The target is a myosin motor domain-containing protein from the parasitic nematode Anisakis simplex, and the stretch used here may be just one domain of it. Myosin motors turn the energy of ATP into movement along actin. The binder is an 88-residue minibinder that meets the target through two helices. All structures and outcomes below are computed by a prediction model, and no experiment has confirmed any of them.

Target sequence: MEGIRICRKGFPNRLPHPDFVERYALLCADESTSSPDPKECVNKMLEKLISEGSMNENMFKVGLTKVFFKAGVLAHLEDLRDMRLAQLIAGFQAEIRHYCKQVGFKFLAYISNKNKR

Starting design: QRRSRRRLLRAVNRLSRRVKRFPKNAEQFMRAIADAIADDDDDDDDAAAAAESEASQLYGRFQRPGNRLLRRADRLRRELERDRRRAQ

The site is mostly helical. One end is rich in charge, with Glu22, Arg23, Asp79, Arg81 and Asp82. The middle is greasy and aromatic, running through Leu85, Ile89, Phe92, Ile96, Tyr99, Val103, Phe107 and Tyr110. The far end turns positive at Lys114 and Arg117. The starting design lays Val12, Leu15, Val19, Phe22, Phe29 and Ile33 of its first helix along the middle, joined by Tyr59, Phe62, Leu69 and Leu80 of its second.

Each design below changes the template, meaning the best design so far. At first, that is the starting design.

### Arginine at 16 and 55

I need a binder predicted to be at least as good as the template. Does the design with arginine in place of both Ser16 (first helix) and Ala55 (second helix) clear that bar? Ser16 rests on the target's Phe92, while Ala55 only grazes Phe107 and Tyr110.

Yes, it is predicted to match the template, but not to beat it, so the template stays. Arg16 keeps Phe92, and Arg55 now lies against Phe107. Arg55 also sits near Lys114, and that pairing of positive charges may cancel what the larger side chain gains.

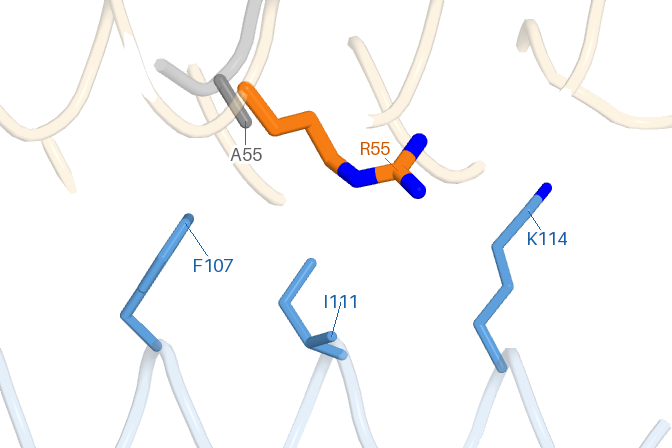
Arginine (orange) in place of Ala55 (gray), with Phe107, Ile111 and Lys114 of the target in blue. Throughout, dashed lines are the polar contacts of just the one model drawn; some don't hold up in repeat predictions, and the text doesn't count them.

### Lysine at 29, tyrosine at 33

Should a design with lysine in place of Phe29 and tyrosine in place of Ile33 be predicted to bind worse than the template? Both positions are on the first helix. Phe29 rests on Val103 and Phe107, and Ile33 on Lys106 and Tyr110.

Yes, far worse, and the template stays. The model no longer settles on a reliable complex, so there are no new contacts to read. A likely factor is the charged lysine, which replaces an aromatic ring in a greasy stretch, though the two mutations are not separated here.

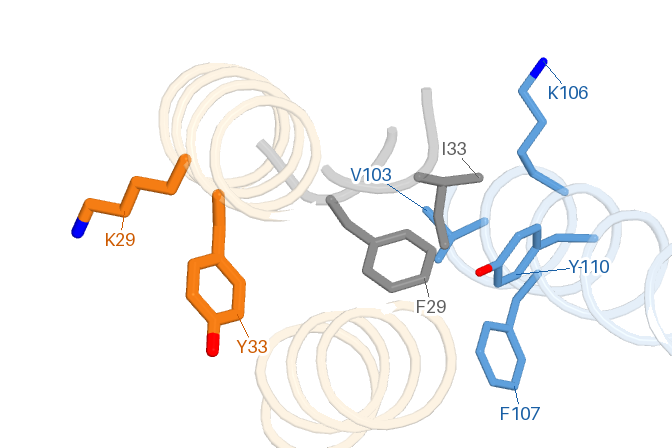
Lysine in place of Phe29 and tyrosine in place of Ile33, near Val103, Lys106, Phe107 and Tyr110.

### Serine at 8, proline at 51

Is serine in place of Leu8, together with proline in place of Ala51, a predicted gain in affinity? Leu8, on the first helix, makes slight contact with Leu85. Ala51, on the second, makes slight contact with Tyr110.

No, predicted affinity drops sharply, and the template is kept. Ser8 has no lasting contact and Pro51 still only brushes Tyr110. Elsewhere, Arg5 gains a salt bridge with Glu78 but leaves Arg81, and Leu80 loses Asp82 and Ala86. Proline fits poorly inside a helix, which may contribute, but the pair cannot be untangled.

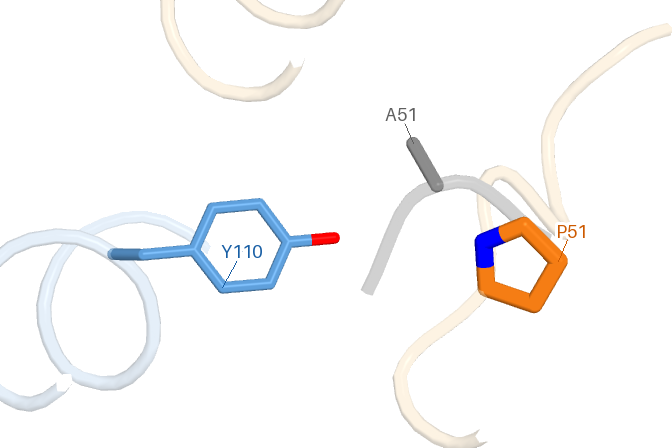
Proline in place of Ala51, beside Tyr110 of the target.

### Isoleucine at 12, phenylalanine at 59

How does a design with isoleucine in place of Val12 and phenylalanine in place of Tyr59 compare with the template? Val12, on the first helix, touches Leu85, Ile89 and Phe92. Tyr59, on the second, touches Val103, Gly104 and Phe107.

It probably underperforms, so the template is unchanged. Phe59 keeps all three of its contacts, while Ile12 loses Phe92. Arg5 also leaves Arg81 and moves near the like-charged Arg23. The loss at Phe92 is a plausible contributor, but not a proven one.

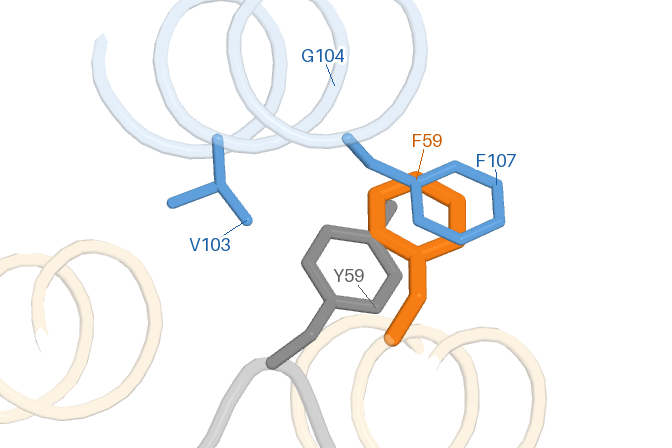
Phenylalanine in place of Tyr59, against Val103, Gly104 and Phe107.

### Isoleucine at 74, methionine at 80

Does a design with isoleucine in place of Asp74 and methionine in place of Leu80 clear the template's predicted bar? Both sit on the second helix. Asp74 lightly touches Gln93, and Leu80 rests on Asp82, Leu85 and Ala86.

No, it falls far short, and the template carries on. The predicted complex loses its definition, so the new side chains cannot be placed with any trust. Isoleucine gives up polarity beside the polar Gln93, which may hurt, but the blame cannot be divided between the two.

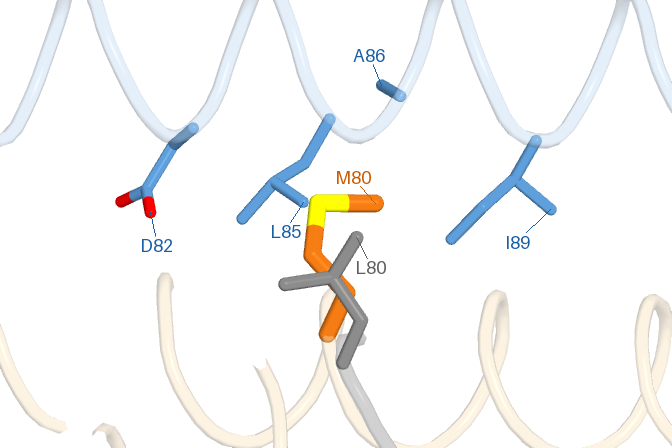
Methionine in place of Leu80, near Asp82, Leu85, Ala86 and Ile89.

### Isoleucine at 55, valine at 56

We are deciding which designs to keep. Is the one with isoleucine in place of Ala55 and valine in place of Ser56 predicted to bind worse than the template? These are neighbors on the second helix. Ala55 grazes Phe107 and Tyr110, and Ser56 grazes Phe107.

No, it is predicted to bind better, and it becomes the new template. Ile55 now rests firmly on Phe107 and Tyr110, and Val56 on Phe107. Gln63 gains a side-chain hydrogen bond to the backbone of Cys100, while Phe22 leaves Cys100 and Ile37 leaves Tyr110. The likely reason is extra greasy surface against aromatic rings, supplied by the two mutations together.

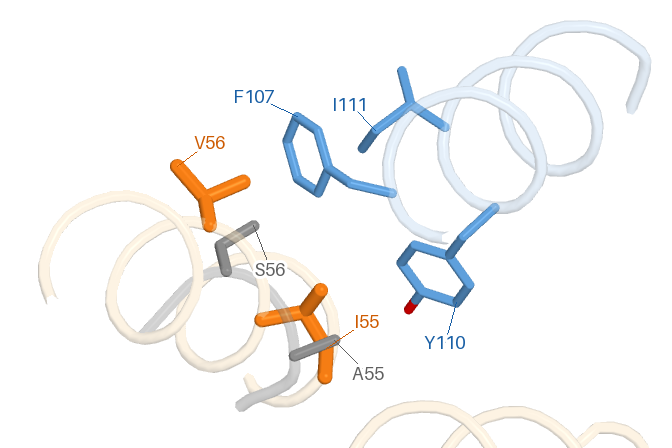
Isoleucine in place of Ala55 and valine in place of Ser56, facing Phe107, Tyr110 and Ile111.

### Leucine at 23, proline at 51, lysine at 80

Do leucine in place of Pro23, proline in place of Ala51 and lysine in place of Leu80 add up to a predicted gain in affinity? Pro23, on the first helix, rests on Tyr99. On the second, Ala51 has no steady contact, and Leu80 touches Asp82, Leu85 and Ala86.

No, predicted affinity is reduced, and the template stays. Leu23 keeps Tyr99 and adds Glu95, and Pro51 still touches nothing steadily. Lys80 forms a salt bridge with Asp82 but loses Ala86, while Leu9 loses Leu85 and Arg5 loses Arg81. The new salt bridge may not repay the greasy contact given up, though three mutations share this result.

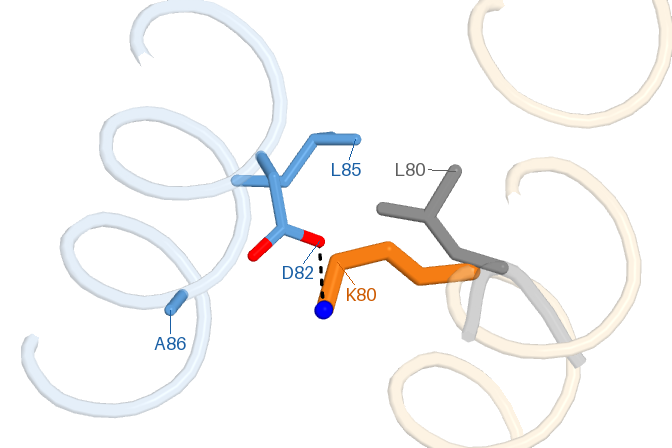
Lysine in place of Leu80, near Asp82, Leu85 and Ala86.

### Alanine at 40, glutamine at 77

How does a design with alanine in place of Asp40 and glutamine in place of Arg77 compare with the template? Asp40, on the first helix, just reaches Arg117. Arg77, on the second, rests on Ile89 and hydrogen-bonds to Gln93.

It probably matches the template, which is therefore kept. Ala40 has no steady contact, and Gln77 holds Ile89 but loses the bond to Gln93. Neither lost interaction appears to matter much to the prediction.

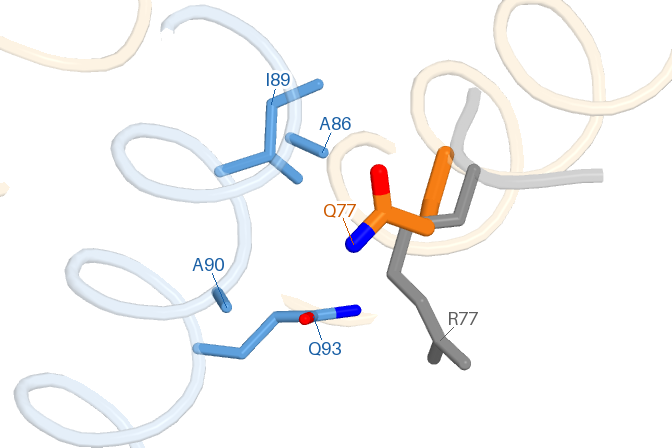
Glutamine in place of Arg77, near Ala86, Ile89, Ala90 and Gln93.

### Phenylalanine at 52, methionine at 66, histidine at 84

Does a design with phenylalanine in place of Glu52, methionine in place of Gly66 and histidine in place of Arg84 reach the template's predicted level? All three are on the second helix. Glu52 skims Tyr110, Gly66 lies close to Ile96 and Cys100, and Arg84 forms a salt bridge with Asp79 and rests on Asp82.

No, it falls far short, and the template remains. No trustworthy arrangement of the two proteins emerges, so the contacts explain nothing directly. One possibility is that methionine is too bulky where glycine sat close to the target, but any of the three could be responsible.

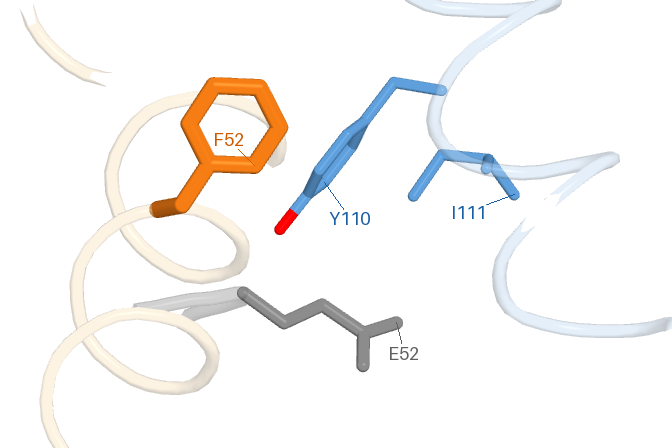
Phenylalanine in place of Glu52, near Tyr110 and Ile111.

### Glycine at 16 and 73, lysine at 23

Should we expect a design with glycine in place of Ser16, lysine in place of Pro23 and glycine in place of Ala73 to be predicted worse than the template? Ser16 and Pro23, on the first helix, rest on Phe92 and Tyr99. Ala73, on the second, rests on Gln93.

No, it is predicted to bind better, and all three mutations carry forward in a new template. Lys23 keeps Tyr99, while the two glycines make only faint contact. Phe22 regains Cys100, and the backbone of Leu70 gains a hydrogen bond to Gln93. Against that, Leu9 loses Leu85 and Gln63 loses its bond to Cys100. With gains and losses this mixed, the contacts do not clearly explain the improvement.

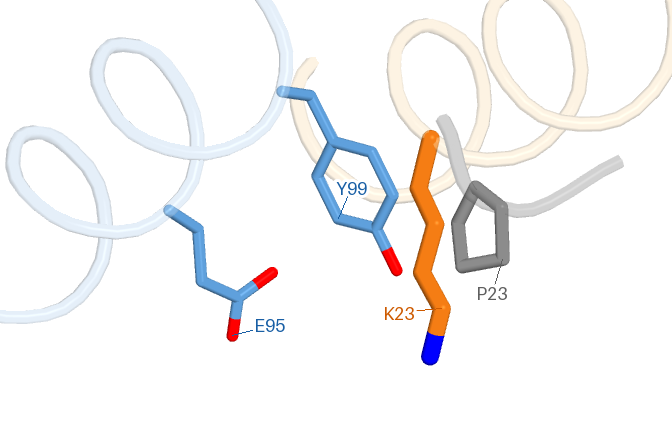
Lysine in place of Pro23, near Glu95 and Tyr99.

### Alanine at 40, histidine at 62

Is alanine in place of Asp40, with histidine in place of Phe62, a predicted gain in affinity? Asp40 has no steady contact in this template. Phe62, on the second helix, touches Tyr99, Cys100 and Val103.

No, predicted affinity is about unchanged, and the template stays. His62 keeps only Val103, but Glu52 gains a salt bridge with Lys114, which may offset the loss.

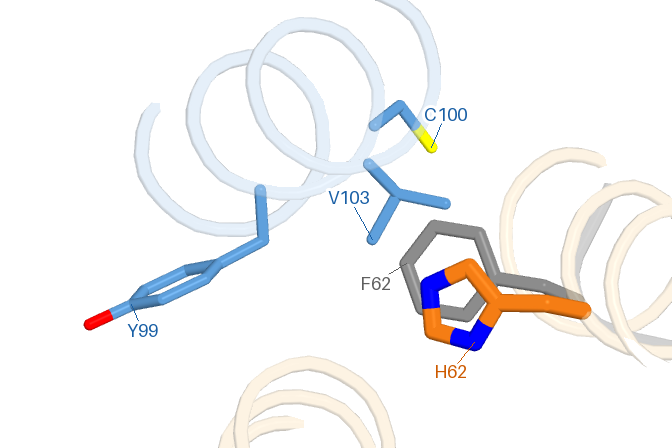
Histidine in place of Phe62, near Tyr99, Cys100 and Val103.

### Tryptophan at 16, proline at 27, tyrosine at 55

How does a design with tryptophan in place of Gly16, proline in place of Glu27 and tyrosine in place of Ile55 compare with the template? Gly16 and Glu27, on the first helix, barely reach Phe92 and Tyr99. Ile55, on the second, rests on Phe107 and Tyr110.

It probably underperforms by a wide margin, so the template is kept. Trp16 rests on Phe92, Tyr55 holds both of its partners, and Lys23 gains a salt bridge with Glu95. Pro27 touches nothing steadily, and Val19, Phe22 and Phe29 each lose a contact. Proline within the first helix is a reasonable suspect, though not an isolated one.

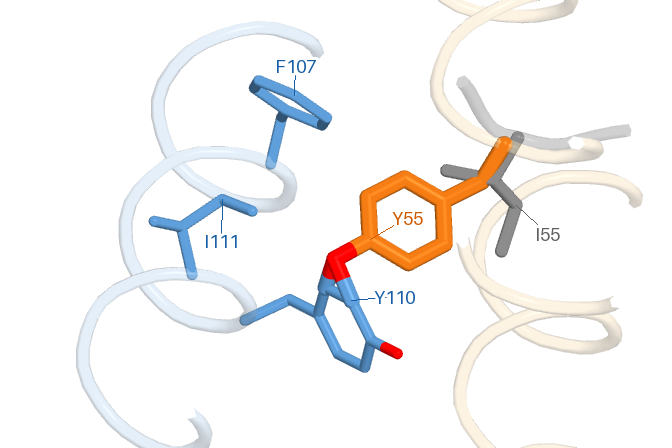
Tyrosine in place of Ile55, near Phe107, Tyr110 and Ile111.

### Isoleucine at 19, glutamate at 30

Is a design with isoleucine in place of Val19 and glutamate in place of Met30 predicted to be at least as good as the template? Both are on the first helix. Val19 touches Phe92, Glu95 and Ile96, and Met30 touches Gln102 and Lys106.

No, it falls short, and the template stands. Ile19 keeps every contact. Glu30 keeps Lys106 and hydrogen-bonds to Gln102, but Ile33 loses Lys106. Swapping a greasy side chain for a charged one may cost more than the new bond returns.

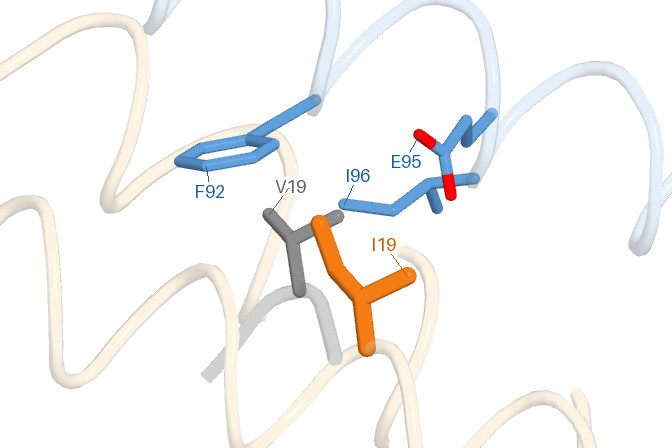
Isoleucine in place of Val19, against Phe92, Glu95 and Ile96.

### Tyrosine at 33, leucine at 62

Would a design with tyrosine in place of Ile33 and leucine in place of Phe62 be predicted to bind worse than the template? Ile33 rests on Lys106 and Tyr110, and Phe62 on Tyr99, Cys100 and Val103.

No, about the same, so the template does not change. Tyr33 keeps both contacts, while Leu62 keeps only Val103. Glu52 again pairs with Lys114, and Val19 loses Glu95. Tyrosine is evidently tolerated at 33 here, which shifts suspicion for the earlier failure toward Lys29.

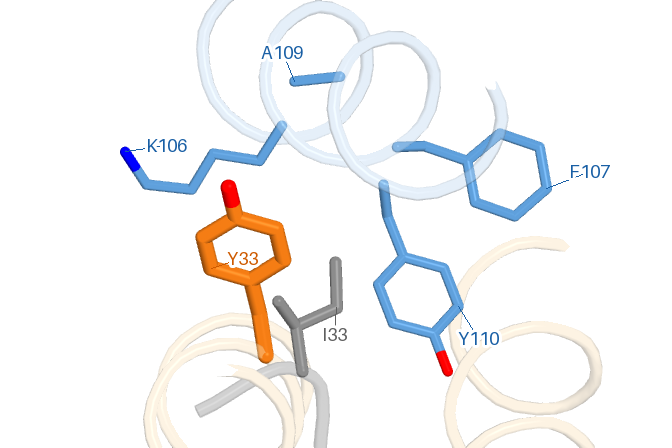
Tyrosine in place of Ile33, near Lys106, Phe107, Ala109 and Tyr110.

### Phenylalanine at 5, asparagine at 74

Is phenylalanine in place of Arg5, together with asparagine in place of Asp74, a predicted gain in affinity? Arg5, on the first helix, lies against the like-charged Arg81. Asp74, on the second, hydrogen-bonds to Gln93.

Yes, predicted affinity improves, and both mutations enter the new template. Phe5 rests on Arg81 and Leu85, Asn74 keeps its bond to Gln93, and Val12 regains Phe92. Removing a clash of charges while adding greasy contact is the likely reason, though the two mutations were not tested apart.

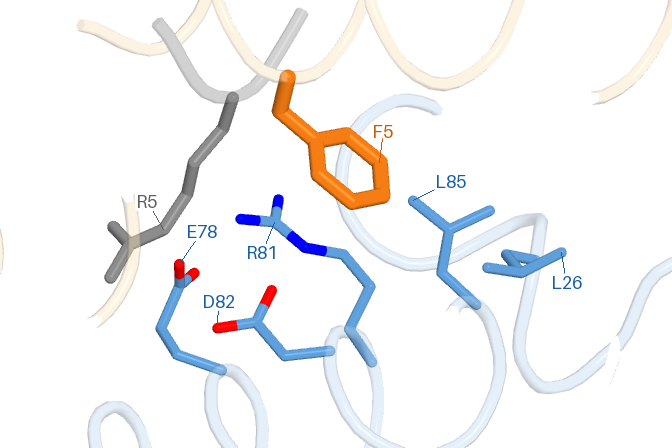
Phenylalanine in place of Arg5, near Leu26, Glu78, Arg81, Asp82 and Leu85.

### Glutamine at 2, phenylalanine at 59

How does a design with glutamine in place of Arg2 and phenylalanine in place of Tyr59 compare with the template? Arg2, on the first helix, sits near the like-charged Arg23, and Tyr59 touches Val103 and Phe107.

It probably matches the template, which stays. Gln2 rests on Arg23 and hydrogen-bonds to Arg81, and Phe59 adds Gly104. Ala36 loses Tyr110 and Phe62 loses Cys100, which may balance those gains.

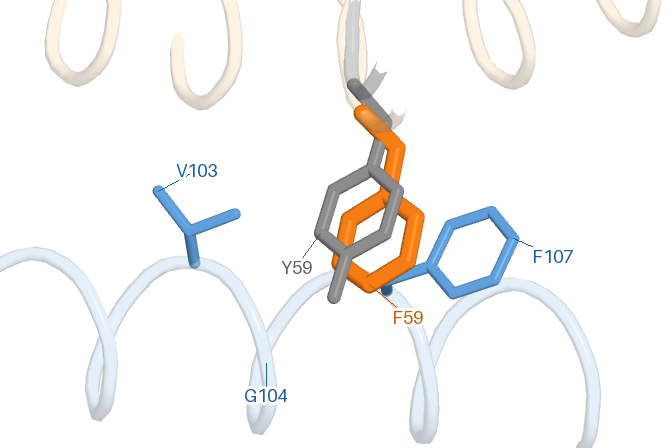
Phenylalanine in place of Tyr59, near Val103, Gly104 and Phe107.

### Serine at 26, histidine at 52

Does a design with serine in place of Ala26 and histidine in place of Glu52 clear the template's predicted bar? Ala26, on the first helix, rests on Tyr99. Glu52, on the second, grazes Tyr110, Ile111 and Lys114.

Yes, it matches the template without passing it, so nothing carries forward. Ser26 keeps Tyr99, and His52 hydrogen-bonds to Tyr110. Glu27 also gains a hydrogen bond to Tyr99, while Phe62 loses Cys100. The contacts give no clear reason why these changes balance out.

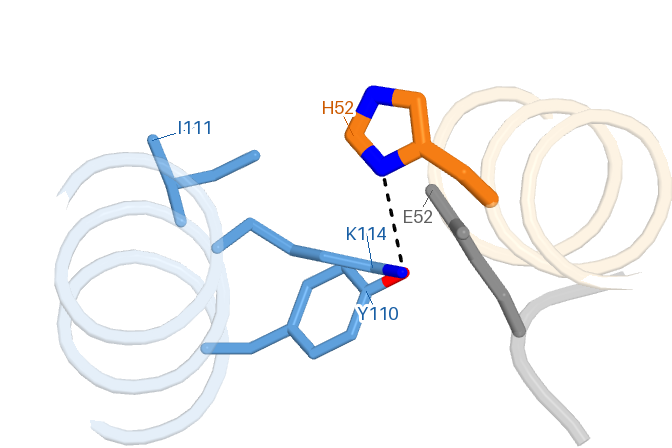
Histidine in place of Glu52, near Tyr110, Ile111 and Lys114.

### Histidine at 52, glutamine at 77

Is a design with histidine in place of Glu52 and glutamine in place of Arg77 predicted to bind worse than the template? Glu52 makes the same light contacts as before, and Arg77 rests on Ile89 and hydrogen-bonds to Gln93.

No, about the same, and the template stays. His52 bonds to Tyr110 and also rests on it and on Lys114. Gln77 gives up Gln93, but its side chain hydrogen-bonds to the backbone of Ala86. One polar contact seems to stand in for another.

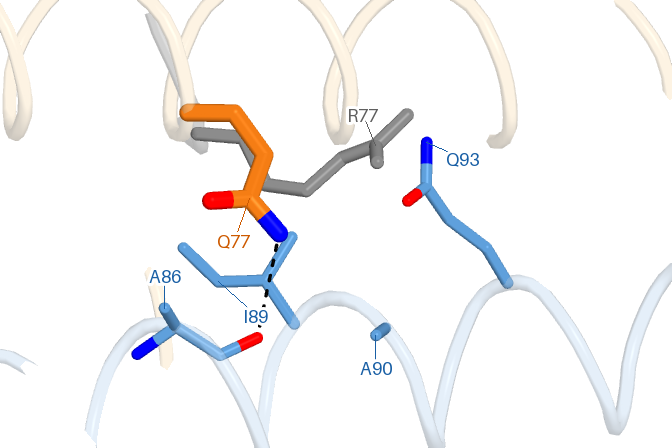
Glutamine in place of Arg77, near Ala86, Ile89, Ala90 and Gln93.

### The best design

The overall best is the design that brought in Phe5 and Asn74, on top of Ile55, Val56, Gly16, Lys23 and Gly73. It is predicted to bind far better than the starting design.

Final design: QRRSFRRLLRAVNRLGRRVKRFKKNAEQFMRAIADAIADDDDDDDDAAAAAESEIVQLYGRFQRPGNRLLRRGNRLRRELERDRRRAQ

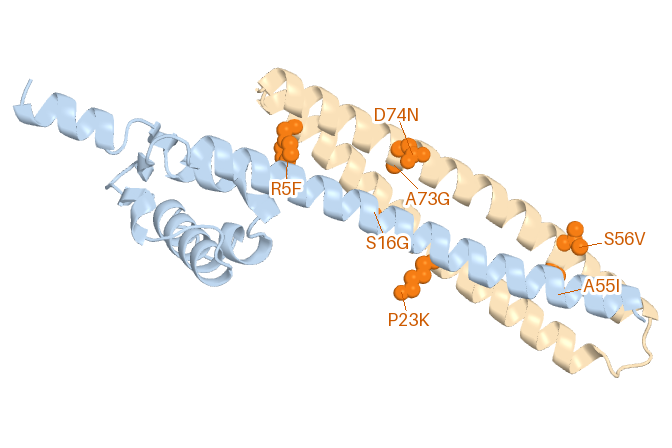
The whole final complex, target in pale blue and binder in pale orange, with the side chains that differ from the start shown as orange spheres.

### What this target wants from a binder

The predictions favor a greasy spine along the first helix. Val12, Leu15, Val19, Phe22, Phe29, Met30 and Ile33 cover the target from Leu85 to Tyr110. Charge looks risky in this stretch: lysine at 29 and glutamate at 30 both appear in designs that lose ground, each alongside another mutation.

On the second helix, positions 55 and 56 favor medium-sized greasy side chains against Phe107 and Tyr110. Arginine at 55 brings no gain, and tyrosine there appears only in a failing design with two other changes. Leucine is the safest choice at 80, since methionine and lysine both come with losses, though never alone.

Near the charged end, position 5 favors an aromatic side chain over another positive charge beside Arg81. Position 74 favors a polar one that can bond to Gln93.

Several positions are forgiving. Alanine at 40, histidine at 52 and glutamine at 77 are each tolerated twice, and position 62 accepts histidine or leucine. Phenylalanine at 59 holds level in one design and sits in a weaker one in another, so it is unlikely to be decisive.

Finally, the predictions advise against proline within the helices. At 27 and 51 it appears only in designs that do worse, although always in company.